# Point mutations in a minibinder against a putative gamma-glutamylcyclotransferase

The target was a putative gamma-glutamylcyclotransferase from Pezizomycotina.

Target sequence: MSHTAFFYGTLMAPPVLHRVIWGSTTPPTPAHASLLHIRPAILHAHRRHKVRNADYPAILPSSPSASVRGTLVQGLTDGDIWRLDIFEGHEYARRRVRVRPLVQAQEEDNVESEEEVEAETYIWVAGAHRLEAEEWDFAEFVRDKMKRWVGGAVAERDEGFQGKGS

Starting minibinder, the initial template: EEELSPEDEDDFAFYQKLARNLLEAAQSAENSEEKSPLEYYFKNNLPQLQRVIKKYPGDDPELAEYFEKVKKIFEAQ

Predicted complex (target, then binder):
Amino acid sequence: MSHTAFFYGTLMAPPVLHRVIWGSTTPPTPAHASLLHIRPAILHAHRRHKVRNADYPAILPSSPSASVRGTLVQGLTDGDIWRLDIFEGHEYARRRVRVRPLVQAQEEDNVESEEEVEAETYIWVAGAHRLEAEEWDFAEFVRDKMKRWVGGAVAERDEGFQGKGS
Amino acid sequence: EEELSPEDEDDFAFYQKLARNLLEAAQSAENSEEKSPLEYYFKNNLPQLQRVIKKYPGDDPELAEYFEKVKKIFEAQ
Repeated sequence: MSHTAFFYGTLMAPPVLHRVIWGSTTPPTPAHASLLHIRPAILHAHRRHKVRNADYPAILPSSPSASVRGTLVQGLTDGDIWRLDIFEGHEYARRRVRVRPLVQAQEEDNVESEEEVEAETYIWVAGAHRLEAEEWDFAEFVRDKMKRWVGGAVAERDEGFQGKGS
Repeated sequence: EEELSPEDEDDFAFYQKLARNLLEAAQSAENSEEKSPLEYYFKNNLPQLQRVIKKYPGDDPELAEYFEKVKKIFEAQ
């Protein structure tokens, strides 16, 4: 069965995602690389927070004006989801959401697609007292922390994969 | 530019998170049908779990205790 997920934190970094689902920061074969379709996307009515004493963020439902930019990943297997559930653990619960892919409308900015895509994402369930009011910044994670998640050489390479919208 | 050692280049934060959550899942599944797939996953990650626990023994003392409990669960026949 194929699954669609929305990631908004450390799993937006492809080497982190790959290690969770395949055990390797790079695709084990070219066929693995072709299985996933990854697009930028936005999730409305949610807010992203830093988690106290952690490198990773969390989201909670929030006002309709709040939104979270992330990645929409299609083509995940049942086994991939099983490993993702273990990796995220009991701090999160997997929930269905609707996200809008971002498309390049003008060379400067991405805009929301009219399309809504049903996806699963990991919603924080370990208590708001463990969250900071501050937004979690993906560019800051990539710059300062990613080497502890994928190794220094891989982290340096993946800074070049970062587009805008973090 | 700092020269990175193998221990600094090790992805300890990734495996620290994985270790905590995998060990909790394994302990929760002790008497369930999920025990066998979790045992396989635990054993596949065993070298990395041991590395994380050895590298930072004072940072998360509960993790080492969890690890020994889970080892006993999966070594029990």

All structures and binding outcomes described here were predicted by a computational model rather than measured.

## 1. p.Ala13Glu

Predicted affinity was essentially unchanged by p.Ala13Glu, in the binder's first helix, and the template was retained. Like alanine, glutamate packed against target Arg148 and Trp149 and made a backbone hydrogen bond with Arg148. Its negative charge lay near target Asp55, where repulsion may have offset any benefit of the longer side chain. Binder Leu22 also lost its packing against target Ile86.

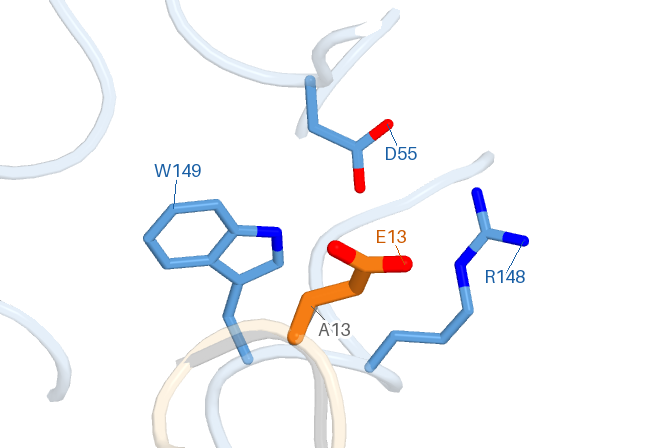
Binder p.Ala13Glu is shown with the old side chain in gray, the new one in orange and target Asp55, Arg148 and Trp149 in blue. The close-ups each come from a single predicted structure, whose polar contacts are dashed; the description keeps to bonds found in a majority of the models.

## 2. p.Asn21Ile

With p.Asn21Ile, also in the first helix, predicted affinity fell sharply, and the variant was discarded. Asparagine had hydrogen-bonded to the backbone of target Phe87 and Glu88 and rested against Gly89. The variant could not be placed reliably on the target, so its contacts were unknown. A branched hydrocarbon cannot make those hydrogen bonds and probably fitted poorly so close to the target's main chain.

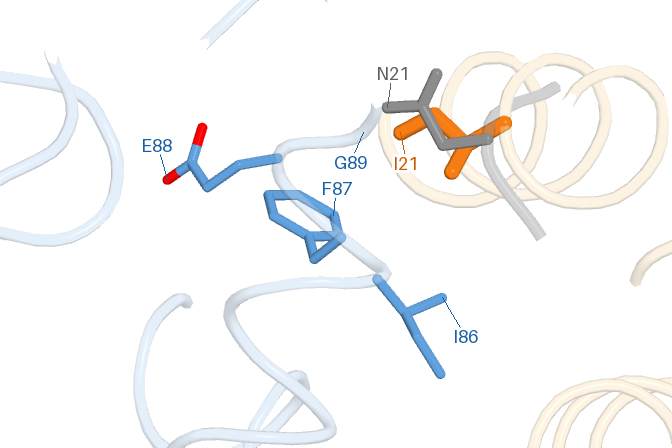
Binder p.Asn21Ile is shown with target Ile86, Phe87, Glu88 and Gly89.

## 3. p.Leu22Thr

The p.Leu22Thr mutation was predicted to destabilize the complex and was not kept. Leucine had packed from the first helix against target Ile86, which the shorter, more polar threonine only grazed. Binder Leu18 also lost its packing against target Phe87. The combined loss of cover over these adjacent hydrophobic residues probably accounted for the result.

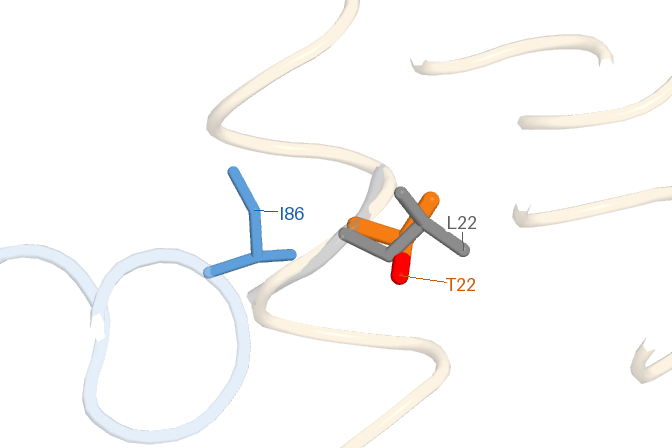
Binder p.Leu22Thr is shown with target Ile86.

## 4. p.Phe14Glu

The p.Phe14Glu variant was expected to be a far weaker binder and was dropped. In the template, this first-helix phenylalanine packed against target Val16, Arg19, Val20, Phe87 and Trp149, while its backbone hydrogen-bonded with that of Arg148. No dependable binding geometry emerged with glutamate. Replacing an aromatic ring with a carboxylate in this largely nonpolar site probably removed a central anchor and made burial costly.

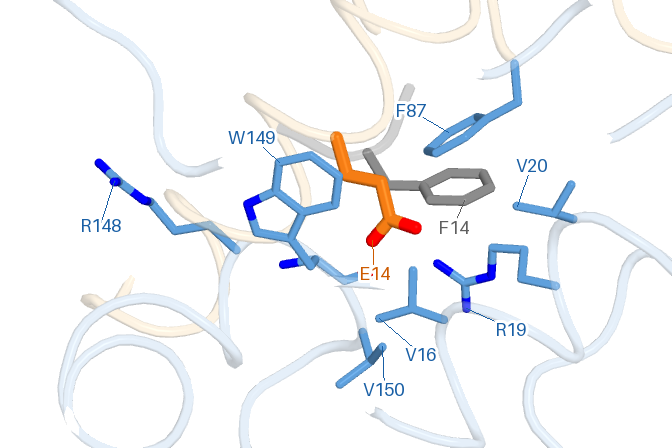
Binder p.Phe14Glu is overlaid on the template's pose, with target Val16, Arg19, Val20, Phe87, Arg148, Trp149 and Val150.

## 5. p.Asn21Trp

Predicted affinity was much lower with p.Asn21Trp, so the template stood. In place of asparagine's hydrogen bonds to the backbone of target Phe87 and Glu88, no contacts could be assigned, because the variant's position on the target was uncertain. Together with the isoleucine result, this suggested that there was little room for a bulky hydrophobic group beside target Gly89.

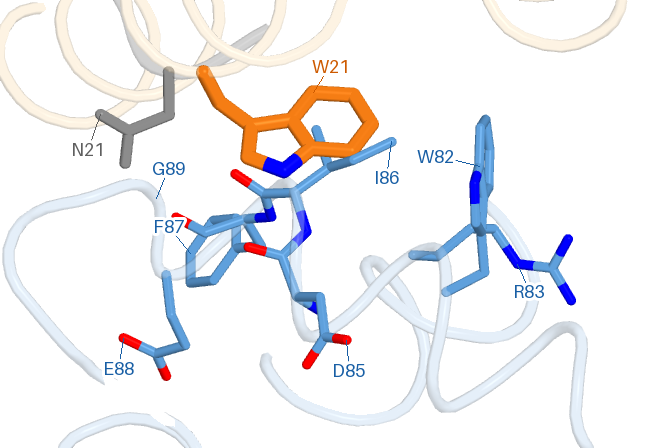
Binder p.Asn21Trp is overlaid on the template's pose, with target Trp82, Arg83, Asp85, Ile86, Phe87, Glu88 and Gly89.

## 6. p.Asp11Gln

Predicted affinity fell with p.Asp11Gln, in the loop preceding the first helix, and the mutation was not adopted. Aspartate had formed a salt bridge with target Arg19. Glutamine made a hydrogen bond to that arginine instead and packed against target Trp149 and Val150, while binder Tyr15 lost its packing on Arg19. The new contacts apparently did not compensate for the missing charge pair and tyrosine contact.

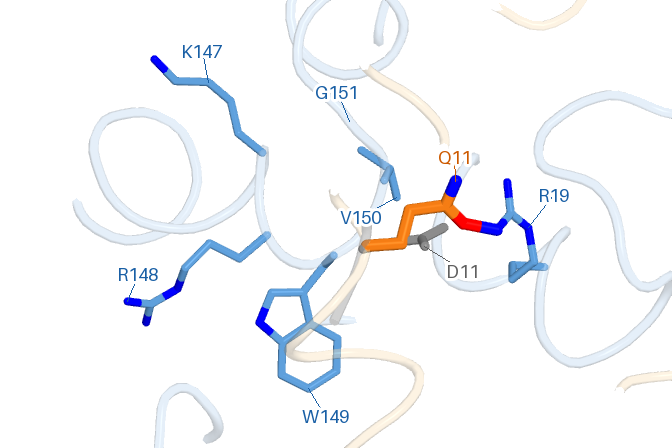
Binder p.Asp11Gln is shown with target Arg19, Lys147, Arg148, Trp149, Val150 and Gly151.

## 7. p.Phe12Tyr

The p.Phe12Tyr mutation left predicted affinity about where it was, and the template did not change. Both residues, near the start of the first helix, made a backbone hydrogen bond with target Arg148, which would not require a particular side chain. The added hydroxyl found no partner on the target. Binder Leu22 lost its packing against target Ile86, again without evident cost.

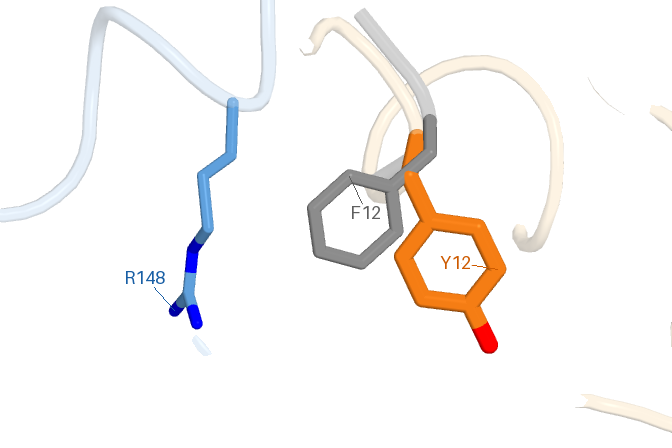
Binder p.Phe12Tyr is shown with target Arg148.

## 8. p.Arg20Lys

The p.Arg20Lys variant was expected to bind about as well as the template and did not replace it. From the first helix, arginine had hydrogen-bonded to target Tyr56, whereas lysine formed a salt bridge with target Glu91. The positive charge was preserved, and one polar interaction seems to have substituted for another. Packing between binder Leu22 and target Ile86 was lost here too.

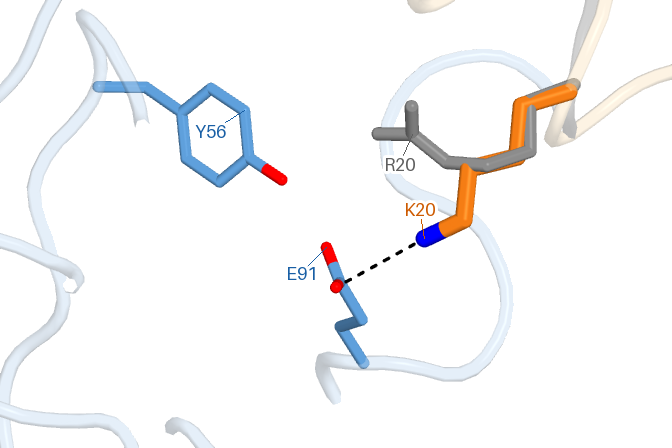
Binder p.Arg20Lys is shown with target Tyr56 and Glu91.

## 9. p.Asn21Gly

Predicted affinity rose with p.Asn21Gly, and this variant became the template. Glycine gave up asparagine's hydrogen bonds to target Phe87 and Glu88 and its packing on Gly89, making only faint contact with Ile86. However, binder Lys17 gained a hydrogen bond to the backbone of target Phe87, and binder Glu24 gained one to the backbone of target His90. Binder Arg20 also came near the like charge of target Arg130.

Glycine usually makes a helix less stable, but here the absence of a side chain may have let the helix settle against the target loop and its neighbors form new bonds. Limited space would also explain the large predicted losses with isoleucine and tryptophan.

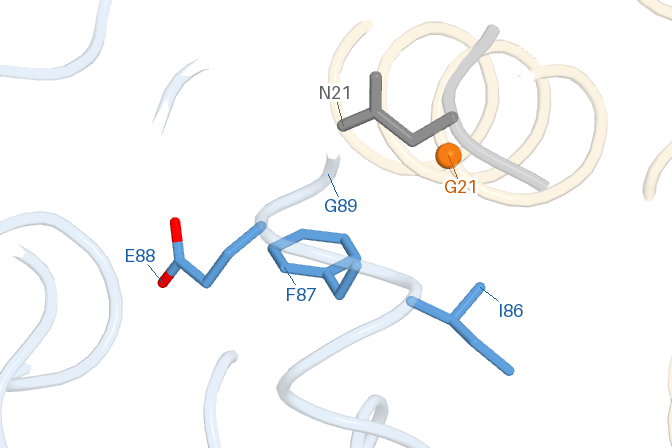
Binder p.Asn21Gly is shown with target Ile86, Phe87, Glu88 and Gly89.

## 10. p.Asp10Phe

The p.Asp10Phe variant had lower predicted affinity than the new template and was set aside. In the loop before the first helix, aspartate had only brushed target Lys147 and Arg148, and phenylalanine similarly brushed Lys147 and Gly151. Binder Phe14 lost its packing against target Val16. These small changes did not clearly explain the result, although the mutation may have removed a loose attraction to the basic residues while leaving the ring little to pack against.

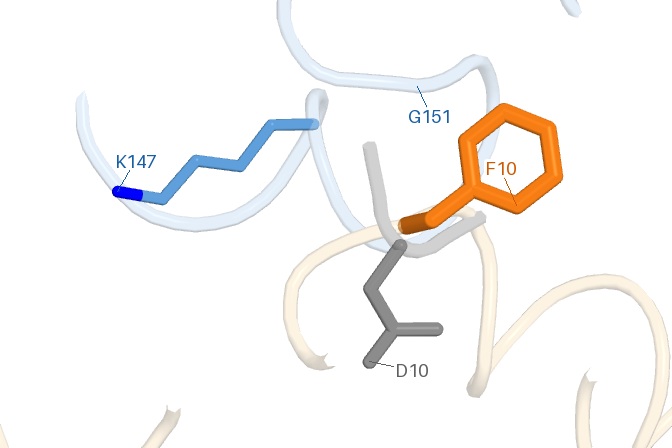
Binder p.Asp10Phe is shown with target Lys147 and Gly151.

## 11. p.Ala13Gln

The p.Ala13Gln mutation was predicted to stabilize the complex and was carried forward in the template alongside Gly21. Glutamine kept alanine's backbone hydrogen bond with target Arg148 and its packing against Arg148 and Trp149, so no new contact explained the gain. The longer side chain may have covered these residues more fully without bringing a negative charge near target Asp55. That would fit the neutral result for glutamate, although it was tested on the earlier template.

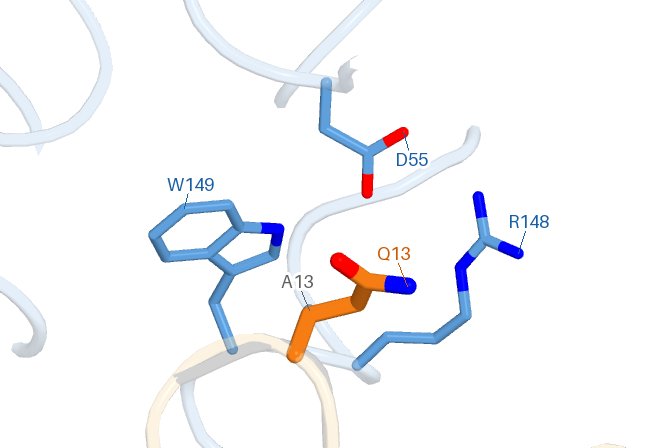
Binder p.Ala13Gln is shown with target Asp55, Arg148 and Trp149.

## 12. p.Asp8Glu

Predicted affinity held steady with p.Asp8Glu, which was not incorporated. Neither residue at this loop position near the binder's N-terminus made a persistent contact with the target. Lengthening the side chain while keeping its charge therefore had little apparent bearing on the interface.

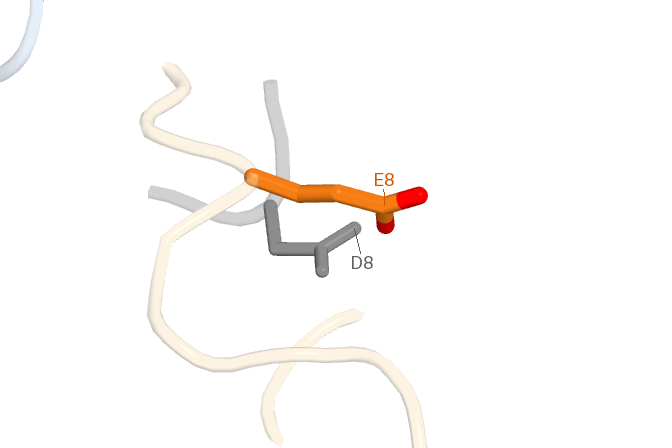
Binder p.Asp8Glu is shown, with no target residue close enough to be drawn.

## 13. p.Pro57Glu

No appreciable change in predicted affinity followed p.Pro57Glu, and the template was kept. This binder loop position had no lasting contact with the target as either proline or glutamate, which probably explained its tolerance. Binder Phe12 lost its packing against target Arg148, suggesting that this contact was dispensable.

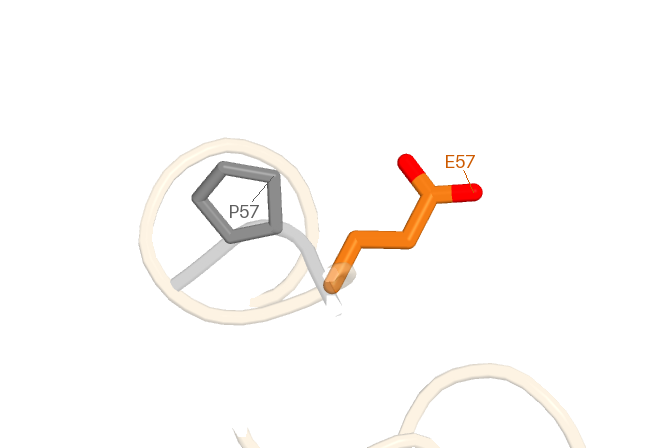
Binder p.Pro57Glu is shown, with no target residue near enough to appear.

## 14. p.Glu24Gln

The p.Glu24Gln variant was expected to be a weaker binder and was not retained. Like glutamate, glutamine at this first-helix position packed against target His90 and hydrogen-bonded to its backbone. Elsewhere, binder Arg20 lost its packing on target Glu91 and gained a hydrogen bond to target Tyr56. Binder Lys17 gained packing on target Glu88, and binder Phe12 lost packing on target Arg148.

The preserved local contacts did not account for the decline. The negative charge may have favored the interaction with target His90 or helped orient binder Arg20, one helical turn away.

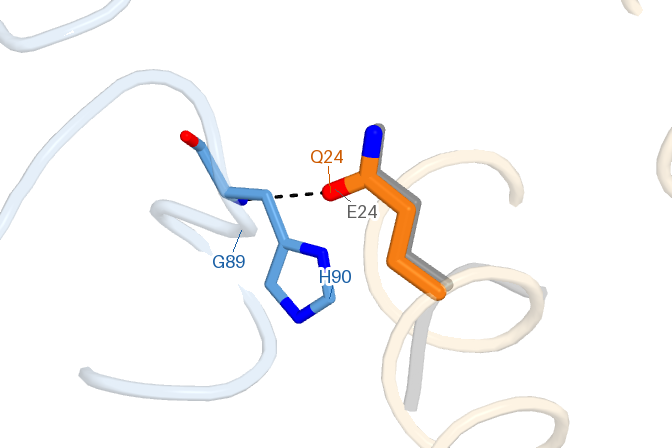
Binder p.Glu24Gln is shown with target Gly89 and His90.

## 15. p.Asp11Gln

On the template carrying Gln13 and Gly21, p.Asp11Gln again lowered predicted affinity and was discarded. Aspartate had formed a salt bridge with target Arg19 and packed against Arg19 and Val150. Glutamine instead hydrogen-bonded to Arg19 and made a backbone hydrogen bond with target Arg148. Binder Lys17 gained packing on target Glu88, but binder Tyr15 once more lost its contact with Arg19. The same outcome on both templates suggested that this arginine favored a charged partner.

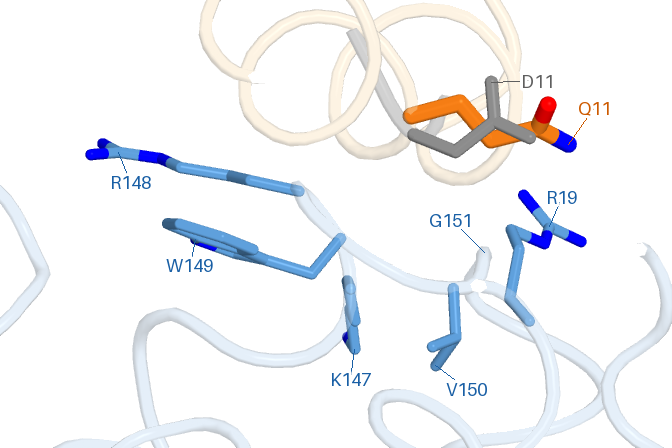
Binder p.Asp11Gln is shown with target Arg19, Lys147, Arg148, Trp149, Val150 and Gly151.

## 16. p.Glu34Gln

With p.Glu34Gln, in the second helix, predicted affinity was comparable to that of the template, which remained in place. Neither side chain engaged the target consistently. Binder Lys17 gained packing on target Glu88, and binder Ser28 lost a hydrogen bond to target His90. Removing a charge that had no target partner appeared to matter little.

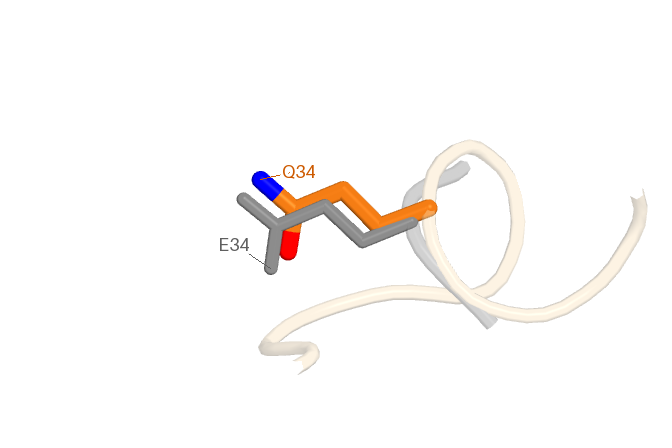
Binder p.Glu34Gln is shown, with no target residue within drawing range.

## Final design and target preferences

The best design combined p.Asn21Gly and p.Ala13Gln. It had higher predicted affinity than the starting minibinder, and its interface was modelled with confidence.

Final sequence: EEELSPEDEDDFQFYQKLARGLLEAAQSAENSEEKSPLEYYFKNNLPQLQRVIKKYPGDDPELAEYFEKVKKIFEAQ

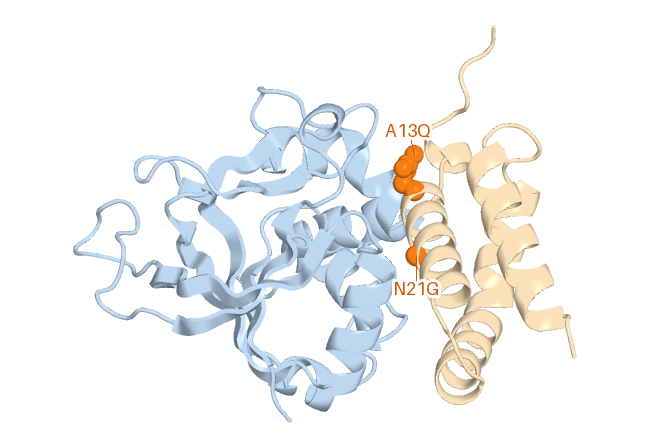
The final complex is shown with the target in pale blue, the binder in pale orange and the positions changed from the start as orange spheres.

The predictions favored a first helix with a hydrophobic face. Binder Phe14 placed an aromatic ring against target Arg19, Val20, Phe87 and Trp149, while binder Leu18 and Leu22 covered target Phe87 and Ile86. From the second helix, binder Pro37, Leu38 and Tyr41 packed around target Trp82. Binder Lys17 paired with target Glu88 and lay against Tyr56, Phe87 and Trp149. Positions 17, 18, 37, 38 and 41 were never mutated, so their roles rested on modelled contacts alone.

Around this core, the predictions favored glycine at binder position 21 beside the target's main chain, and neutral glutamine at position 13 against target Arg148 and Trp149. They also preferred acidic side chains at position 11, opposite target Arg19, and at position 24, next to target His90. Binder position 12 accepted either aromatic residue tested, position 20 accepted arginine or lysine, and positions 8, 34 and 57 tolerated their mutations.

The changes to avoid, according to the predictions, were above all a bulky hydrophobic residue at binder position 21 or a carboxylate at position 14. Lesser penalties came from shortening Leu22 to threonine, replacing Asp11 or Glu24 with glutamine, or putting phenylalanine at position 10.